Interviewer: How does a nanobody grip a mostly helical surface where glutamates lie among hydrophobic side chains and positive charges? That is the problem posed by this Hpt domain-containing protein from Blautia.

The target sequence is: MNLAECYGEMGADYQGTMQRLCSEKLIERIVLKFLEDPSFGQLQEGLEMHNHQQAFQAAHTLKGISQNLGFTKLGEASAELTDSLRKALDSTAYVQFEQVKSEYTTAIRTIEKYREGK

The starting nanobody is: QVQLQESGGGLVQPGGSLRLSCAASGRILLNWRLGWFRQAPGKGREFVASIRGLTGYADYTDSVKGRFTISRDNAKNTMYLQMNNLKPEDTATYYCARRKPGIAGFGEEDFDHWGQGTQVTVSS

Predicted structure:
């Protein structure tokens, strides 16, 4: 599968990302680099350790990366969690993390499939 | 802090099978990547296989594709390497390790928290 199909499979915005970054090679490089981005792990750790500052900073970073890459669903889930964590670390954040985890898992699995086929 | 312990090594005839285990203790994140390396006498450690805990996606070095299968059991925090159709050139000390966060690559410098190793000897 090609890069546009990868984006389509995860419900991501390829056209908007191409308009912002203007290079398919740059998009591909950043997408593959996302596989090793530590933000999701840092978010999970922050939440499990009840470290509000770490959880907020990681969620905010994951939101920014997702928006830059056009990962619409992960970006929206991360943004919702970031907004909640800006206010407090409470049960709402833990519920919202499950949607972030779901969207992150979908993105990672789809990118892995793209990498295997190229 | 993660600690890794290998087991399952031994002596086997060519064409035989072994199953290695890598038990992880301590905290392992959902997005972890663990891997197997091996070191033959007089050689450096070489990448064999890795798996991402979150998705189960595996990478293999070419010489083991179709013969070795990496898997994981997240409930037990354990990674496995099923080694089939073993050959004398598979003789080595096998190590498990964790890929460093934020690092792409399959070199030994990209991994940490190395286990102590388990010996696999393939001999007639």
């Amino acid at each position: 599968m090609n890069l546009a199909e990868c984006y389509g499979e995860m419900g991501a915005d390829y056209q908007g990302t191409m308009q912002r970054l203007c290079s398919e090679k740059l998009i591909e490089r950043i997408v593959l680099k996302f596989l090793e981005d530590p933000s999701f792990g840092q978010l999970q750790e922050g939440l499990e350790m009840h470290n509000h500052q770490q959880a907020f900073q990681a969620a905010h970073t994951l939101k920014g990366i997702s928006q830059n890459l056009g990962f619409t669903k992960l970006g929206e889930a991360s943004a919702e969690l970031t907004d909640s964590l800006r206010k407090a670390l409470d049960s709402t954040a833990y519920v919202q993390f499950e949607q972030v985890k779901s969207e992150y898992t979908t993105a990672i699995r789809t990118i892995e499939k793209y990498r295997e086929g190229k | 802090q993660v600690q890794l312990q290998e087991s399952g090594g031994g002596l086997v005839q060519p064409g035989g099978s072994l199953r290695l285990s890598c038990a992880a203790s301590g905290r392992i994140l959902l997005n972890w990547r663990l891997g197997w390396f091996r070191q033959a006498p007089g050689k450096g450690r070489e990448f064999v296989a890795s798996i991402r805990g979150l998705t189960g996606y595996a990478d293999y070095t070419d010489s083991v594709k179709g013969r070795f299968t990496i898997s994981r059991d997240n409930a037990k925090n354990t990674m496995y390497l099923q080694m089939n159709n073993l050959k004398p050139e598979d003789t080595a000390t096998y190590y498990c390790a964790r890929r460093k966060p934020g690092i792409a690559g399959f070199g030994e410098e990209d991994f940490d928290h190395w286990g102590q190793g388990t010996q696999v000897t393939v001999s007639s």

Designer: Every structure and binding outcome here is an in silico prediction, with nothing measured. Numbering runs sequentially along each chain, without an antibody scheme. Each trial is compared with the incumbent, the best design so far.

Interviewer: The first trial is L to P at position 29, in CDR1, where leucine rests against the target's G41, Q44 and E45. What happens?

Designer: Predicted binding hardly changes, so the starting design stays. Proline only grazes G41 and Q44, suggesting that leucine's broader contact is dispensable.

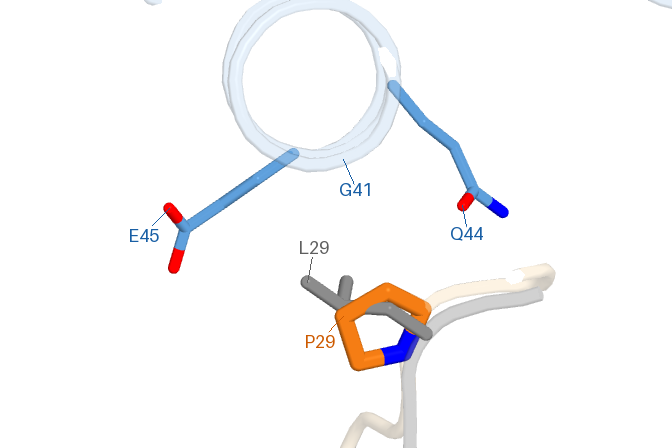
L to P at position 29 beside target G41, Q44 and E45, with the old side chain gray, the new one orange and target residues blue. Throughout, dashed lines are the polar contacts of just the one model drawn; only those that persist from model to model count as bonds in the text.

Interviewer: Next come R to L at position 33 and R to Y at position 52. R33 sits near the target's R115. R52, in CDR2, forms salt bridges with target E36 and E112, hydrogen bonds to the L35 backbone and lies against I108.

Designer: A large predicted loss, with no reliable placement on the target. Tyrosine cannot supply those salt bridges, a plausible cause, though the two replacements aren't separated.

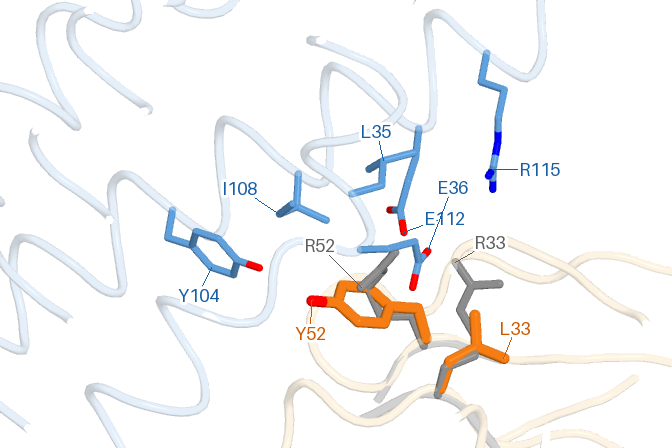
R to Y at position 52 and R to L at position 33, overlaid on the earlier pose near target L35, E36, E112 and R115.

Interviewer: What about T to R at position 55 with G to H at position 102? T55 nestles among target I108, R109 and E112, hydrogen bonding to E112. G102, in CDR3, makes a backbone hydrogen bond with target E36.

Designer: The pair is expected to hurt badly, and the binding arrangement becomes uncertain. Arginine may crowd threonine's niche and repel R109, but histidine could contribute too.

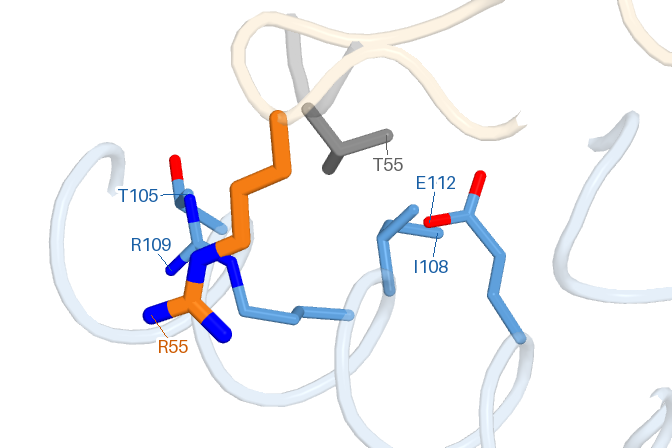
T to R at position 55, overlaid on the earlier pose near target I108, R109 and E112.

Interviewer: Now R to N at position 33, near target R115, and I to V at position 103, which brushes target E36.

Designer: That underperforms in silico. N33 makes no consistent contact, and V103 still brushes E36. The binder's A104 settles against E36, but its R99 loses a salt bridge there and its R52 sits near R115. Any relief from repulsion may be outweighed by those shifts.

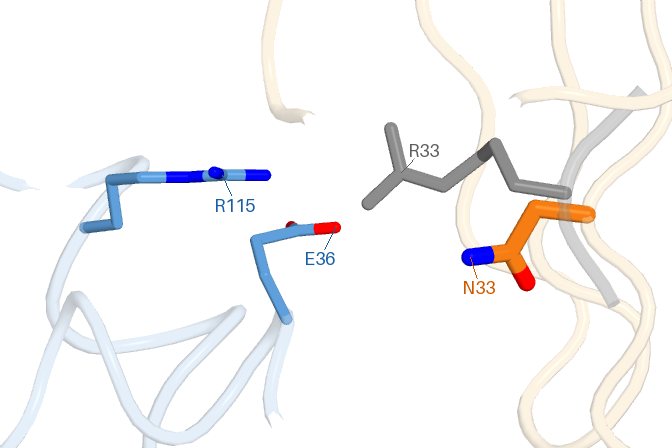
R to N at position 33, with target E36 and R115.

Interviewer: Take T to I at position 55, D to T at position 59 and A to L at position 104. T55 hydrogen bonds to target E112, while D59 and A104 skim target R115 and E36, respectively.

Designer: The predicted loss is large, with no dependable pose. Isoleucine keeps threonine's branching but lacks its hydroxyl, which may matter, though blame can't be assigned among the three.

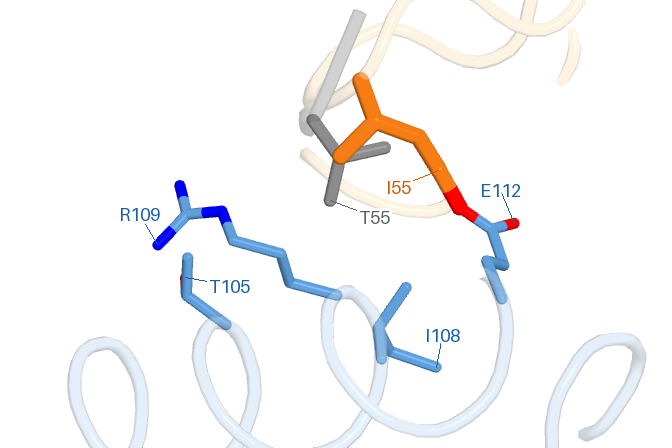
T to I at position 55, with target I108, R109 and E112.

Interviewer: Suppose R to L at position 27 joins L to P at position 29. R27 forms a salt bridge with target E48, and L29 covers target G41, Q44 and E45.

Designer: A predicted gain, and this becomes the incumbent. L27 lies against E45 and E48, P29 meets G41, and the binder's N31 gains a hydrogen bond to target Y104. Proline alone changes little, which points to leucine or the combination. Leucine may suit the glutamates' hydrocarbon stems, while an exposed salt bridge often earns little in water.

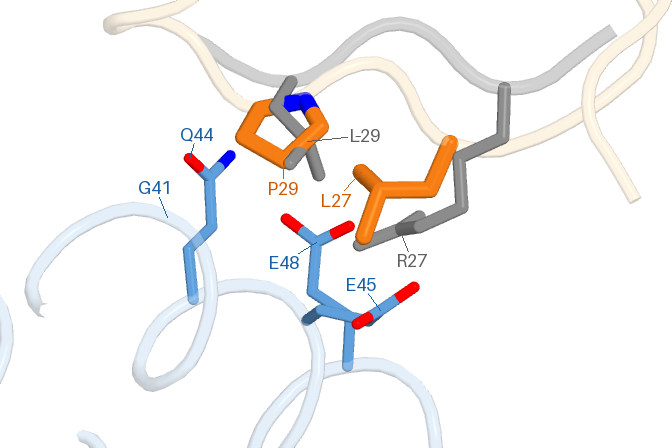
R to L at position 27 and L to P at position 29, with target G41, Q44, E45 and E48.

Interviewer: Then W to Y at position 32, R to K at position 33 and G to L at position 53? Of these, only R33 is consistently near the target, beside R115.

Designer: Together they outperform the incumbent in silico and are carried forward. The contacts don't explain why: Y32 and L53 make no lasting ones, K33 remains near R115, and the binder's N31 loses its hydrogen bond to target Y104.

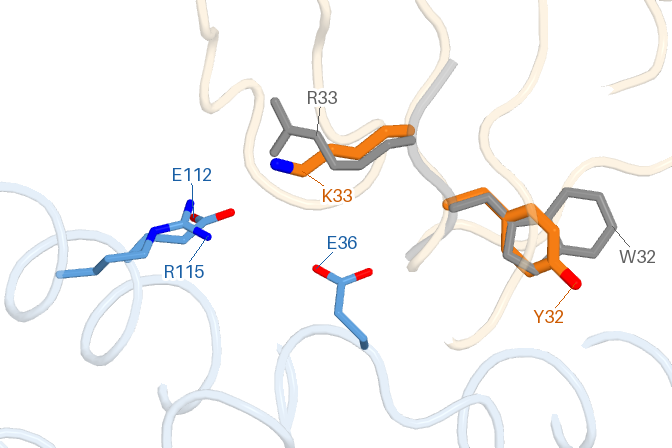
R to K at position 33 and W to Y at position 32, with target E36, E112 and R115.

Interviewer: Consider R to Y at position 52, Y to S at position 57 and R to K at position 99. R52 bridges target E36 and E112, Y57 leans on E112 and E116, and R99 pairs with E36.

Designer: These are expected to hurt greatly. Y52 touches target I108 and E112 without salt bridges, S57 and K99 disengage, and the binder's T55 loses its hold on I108 and E112. The polar network seems to unravel collectively.

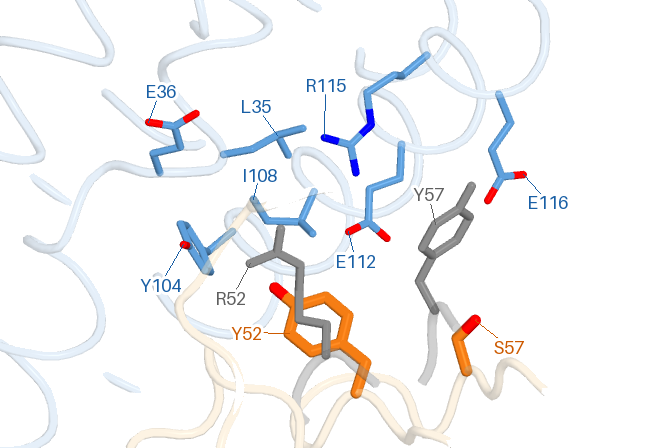
R to Y at position 52 and Y to S at position 57, with target E36, I108, E112 and E116.

Interviewer: How about P to D at position 29 and G to T at position 102? P29 sits on target G41, and G102 now only skims target E36.

Designer: They underperform severely in silico, leaving no trustworthy pose. Aspartate adds negative charge near target glutamates, and branched threonine could strain CDR3. Either might be responsible.

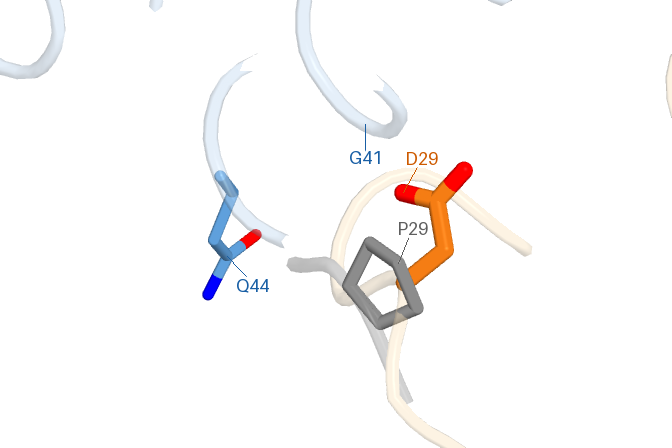
P to D at position 29, with target G41 and Q44.

Interviewer: Next, L to F at position 30, G to S at position 102 and I to F at position 103. L30 touches target Q44 and hydrogen bonds to it through its backbone; the others graze target E36.

Designer: A large predicted loss, despite added contacts. F30 keeps the backbone bond and reaches target K101. S102 hydrogen bonds to E36, which the binder's P101 also touches, and F103 meets target K33, D37 and P38. Those contacts leave the loss unexplained.

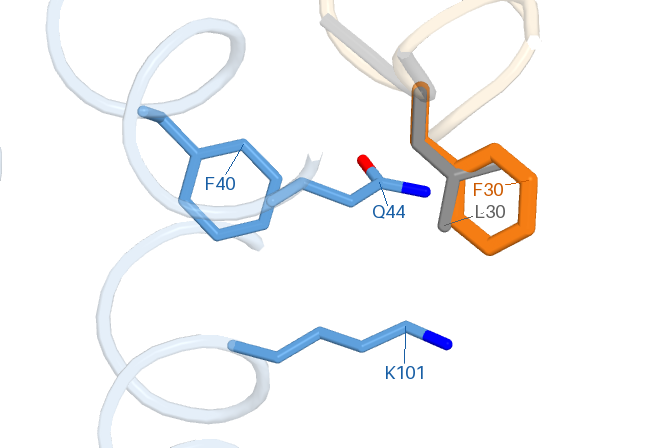
L to F at position 30, with target F40, Q44 and K101.

Interviewer: And G to D at position 102 alone, where glycine brushes target E36?

Designer: Predicted binding is about level, so the incumbent stands. D102 makes a backbone hydrogen bond with E36 and touches target P38. Glycine appears replaceable, though negative charge near E36 may offset those contacts.

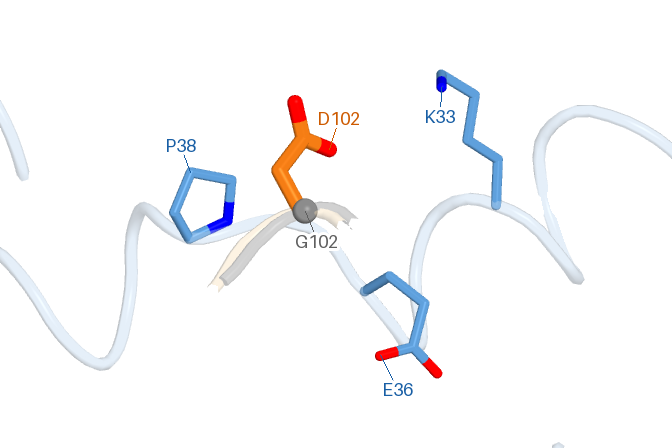
G to D at position 102, with target K33, E36 and P38.

Interviewer: What of L to Q at position 27 with R to Y at position 52? L27 rests on target E45 and E48, and R52 spans E36 and E112.

Designer: That is expected to hurt heavily, and no convincing pose emerges. Tyrosine at 52 again accompanies a steep drop, making the missing arginine the leading suspect.

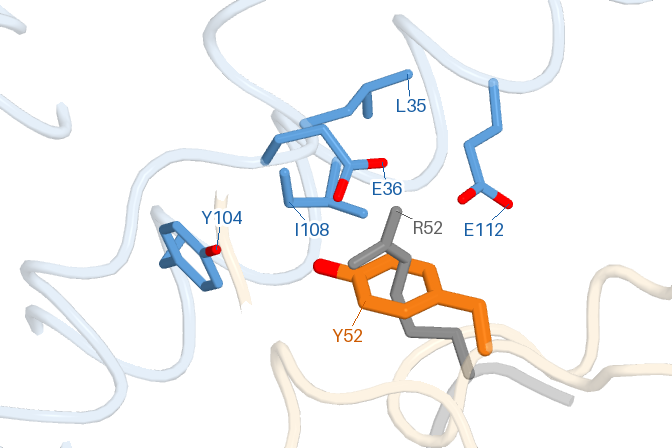
R to Y at position 52, with target L35, E36, I108 and E112.

Interviewer: Now L to N at position 54, where leucine lies against target Y104 and T105.

Designer: It underperforms in silico. N54 touches and hydrogen bonds to T105 but leaves Y104, while the binder's P29 and L30 pick up target E45 and K101, respectively. Hydrophobic cover of the aromatic ring is probably worth more than the new bond.

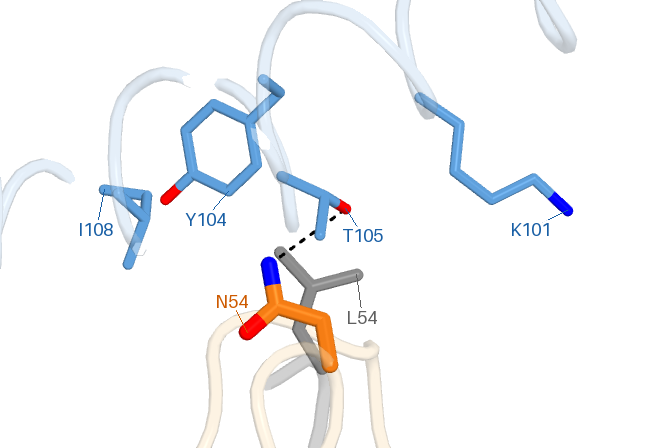
L to N at position 54, with target K101, Y104 and T105.

Interviewer: Take L to R at position 27, P to L at position 29 and I to A at position 103. L27 meets target E45 and E48, P29 meets G41, and I103 skims E36.

Designer: A predicted loss. R27 regains the E48 salt bridge and touches target E45 and M49, L29 covers G41, Q44 and E45, and A103 still skims E36. This fits a preference for L27 with P29, although alanine may share responsibility.

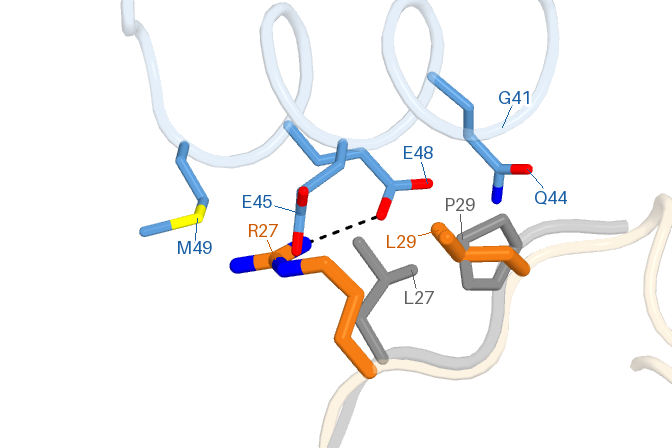
L to R at position 27 and P to L at position 29, with target G41, Q44, E45, E48 and M49.

Interviewer: Then L to H at position 30, N to W at position 31 and R to F at position 52? L30 holds target Q44, N31 touches F40 and Y104, and R52 pairs with E36 and E112.

Designer: The predicted loss is severe, and the nanobody's placement is unresolved. Phenylalanine cannot reproduce arginine's polar bonds, and tryptophan may be too bulky.

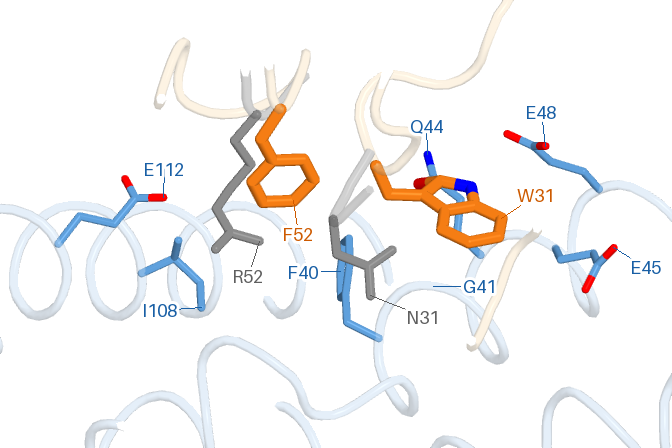
N to W at position 31 and R to F at position 52, with target F40, Q44, I108 and E112.

Interviewer: Consider L to A at position 27, R to V at position 52 and T to Y at position 55. L27 contacts target E45 and E48; R52 and T55 both bond to target E112.

Designer: The set underperforms badly in silico, without a credible pose. Disturbing both partners of E112 is a likely cause, though none of the replacements is isolated.

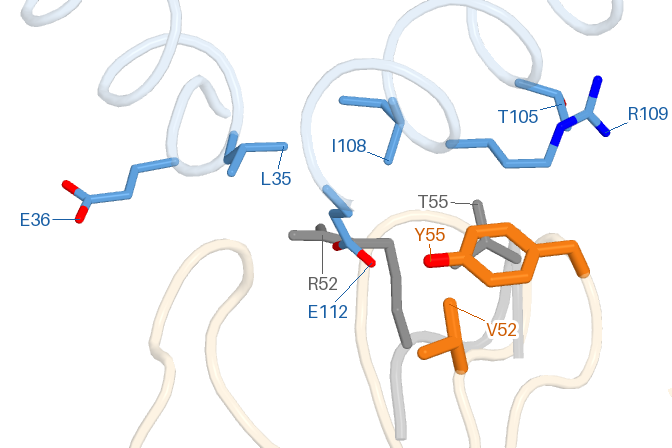
T to Y at position 55 and R to V at position 52, with target E36, I108, R109 and E112.

Interviewer: What about L to F at position 27, L to P at position 54 and R to F at position 99? The old residues meet target E45 and E48, Y104 and T105, and E36, respectively.

Designer: They are expected to hurt substantially, and the pose is again uncertain. Proline may distort CDR2 and uncover Y104, while phenylalanine at 99 cannot form a salt bridge.

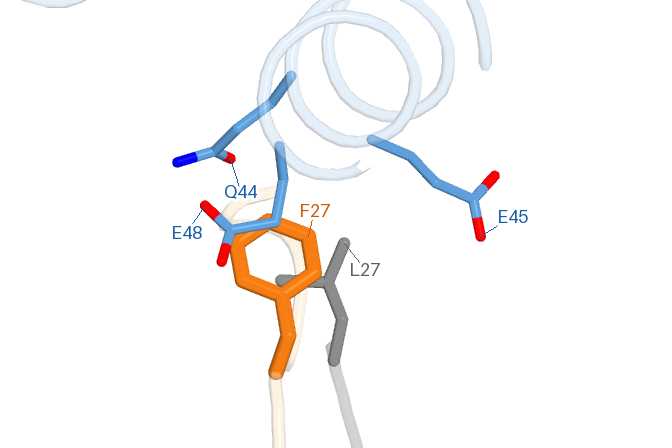
L to F at position 27, with target Q44, E45 and E48.

Interviewer: And P to L at position 101, in CDR3, where proline has no consistent target contact?

Designer: A predicted gain, making this the incumbent. The binder's L101 reaches target P38 and its G102 backbone hydrogen bonds to E36, although its R52 loses the E36 salt bridge. Leucine probably adds hydrophobic contact, and removing proline may let the loop adjust.

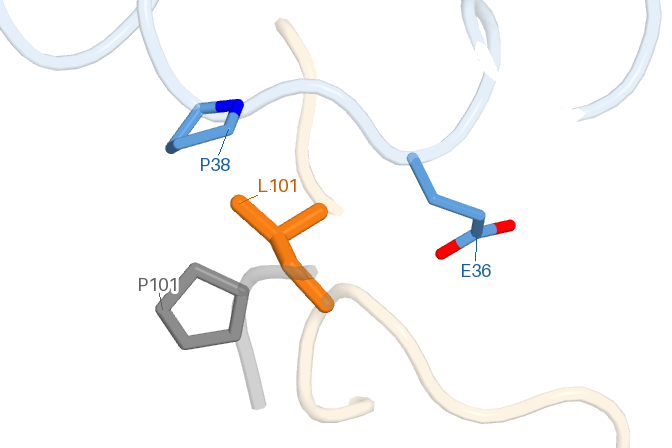
P to L at position 101, with target E36 and P38.

Interviewer: Which design comes out best overall?

Designer: That one, carrying L27, P29, Y32, K33, L53 and L101. It far outperforms the start in silico, and its interface is predicted with confidence.

Its sequence is: QVQLQESGGGLVQPGGSLRLSCAASGLIPLNYKLGWFRQAPGKGREFVASIRLLTGYADYTDSVKGRFTISRDNAKNTMYLQMNNLKPEDTATYYCARRKLGIAGFGEEDFDHWGQGTQVTVSS

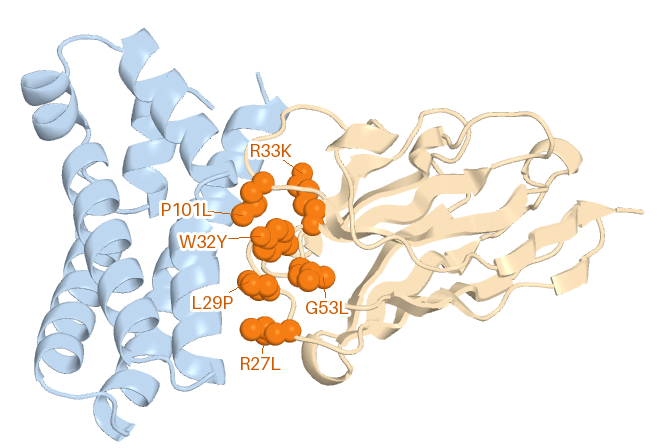
The final complex, with the target pale blue, the binder pale orange and side chains that differ from the start as orange spheres.

Interviewer: So what does this target want from a binder?

Designer: The predictions favor a CDR2 core: arginine at 52 bonding to target E112 and the L35 backbone, hydrophobic leucine at 54 against Y104, T105 and I108, and small, hydroxyl-bearing threonine at 55 bonding to E112. The binder's Y57 lies alongside, on target E112 and E116.

In CDR1 they favor leucine at 27 over target E45 and E48, together with proline at 29, while the binder's L30 and N31 hydrogen bond to target Q44 and D37. In CDR3 they favor arginine at 99 for target E36 and leucine at 101 for P38.

They argue against replacing the binder's R52 or T55, though those are only ever changed alongside other residues, and against putting polar asparagine at 54. Extra salt bridges or hydrogen bonds alone do not guarantee a predicted gain.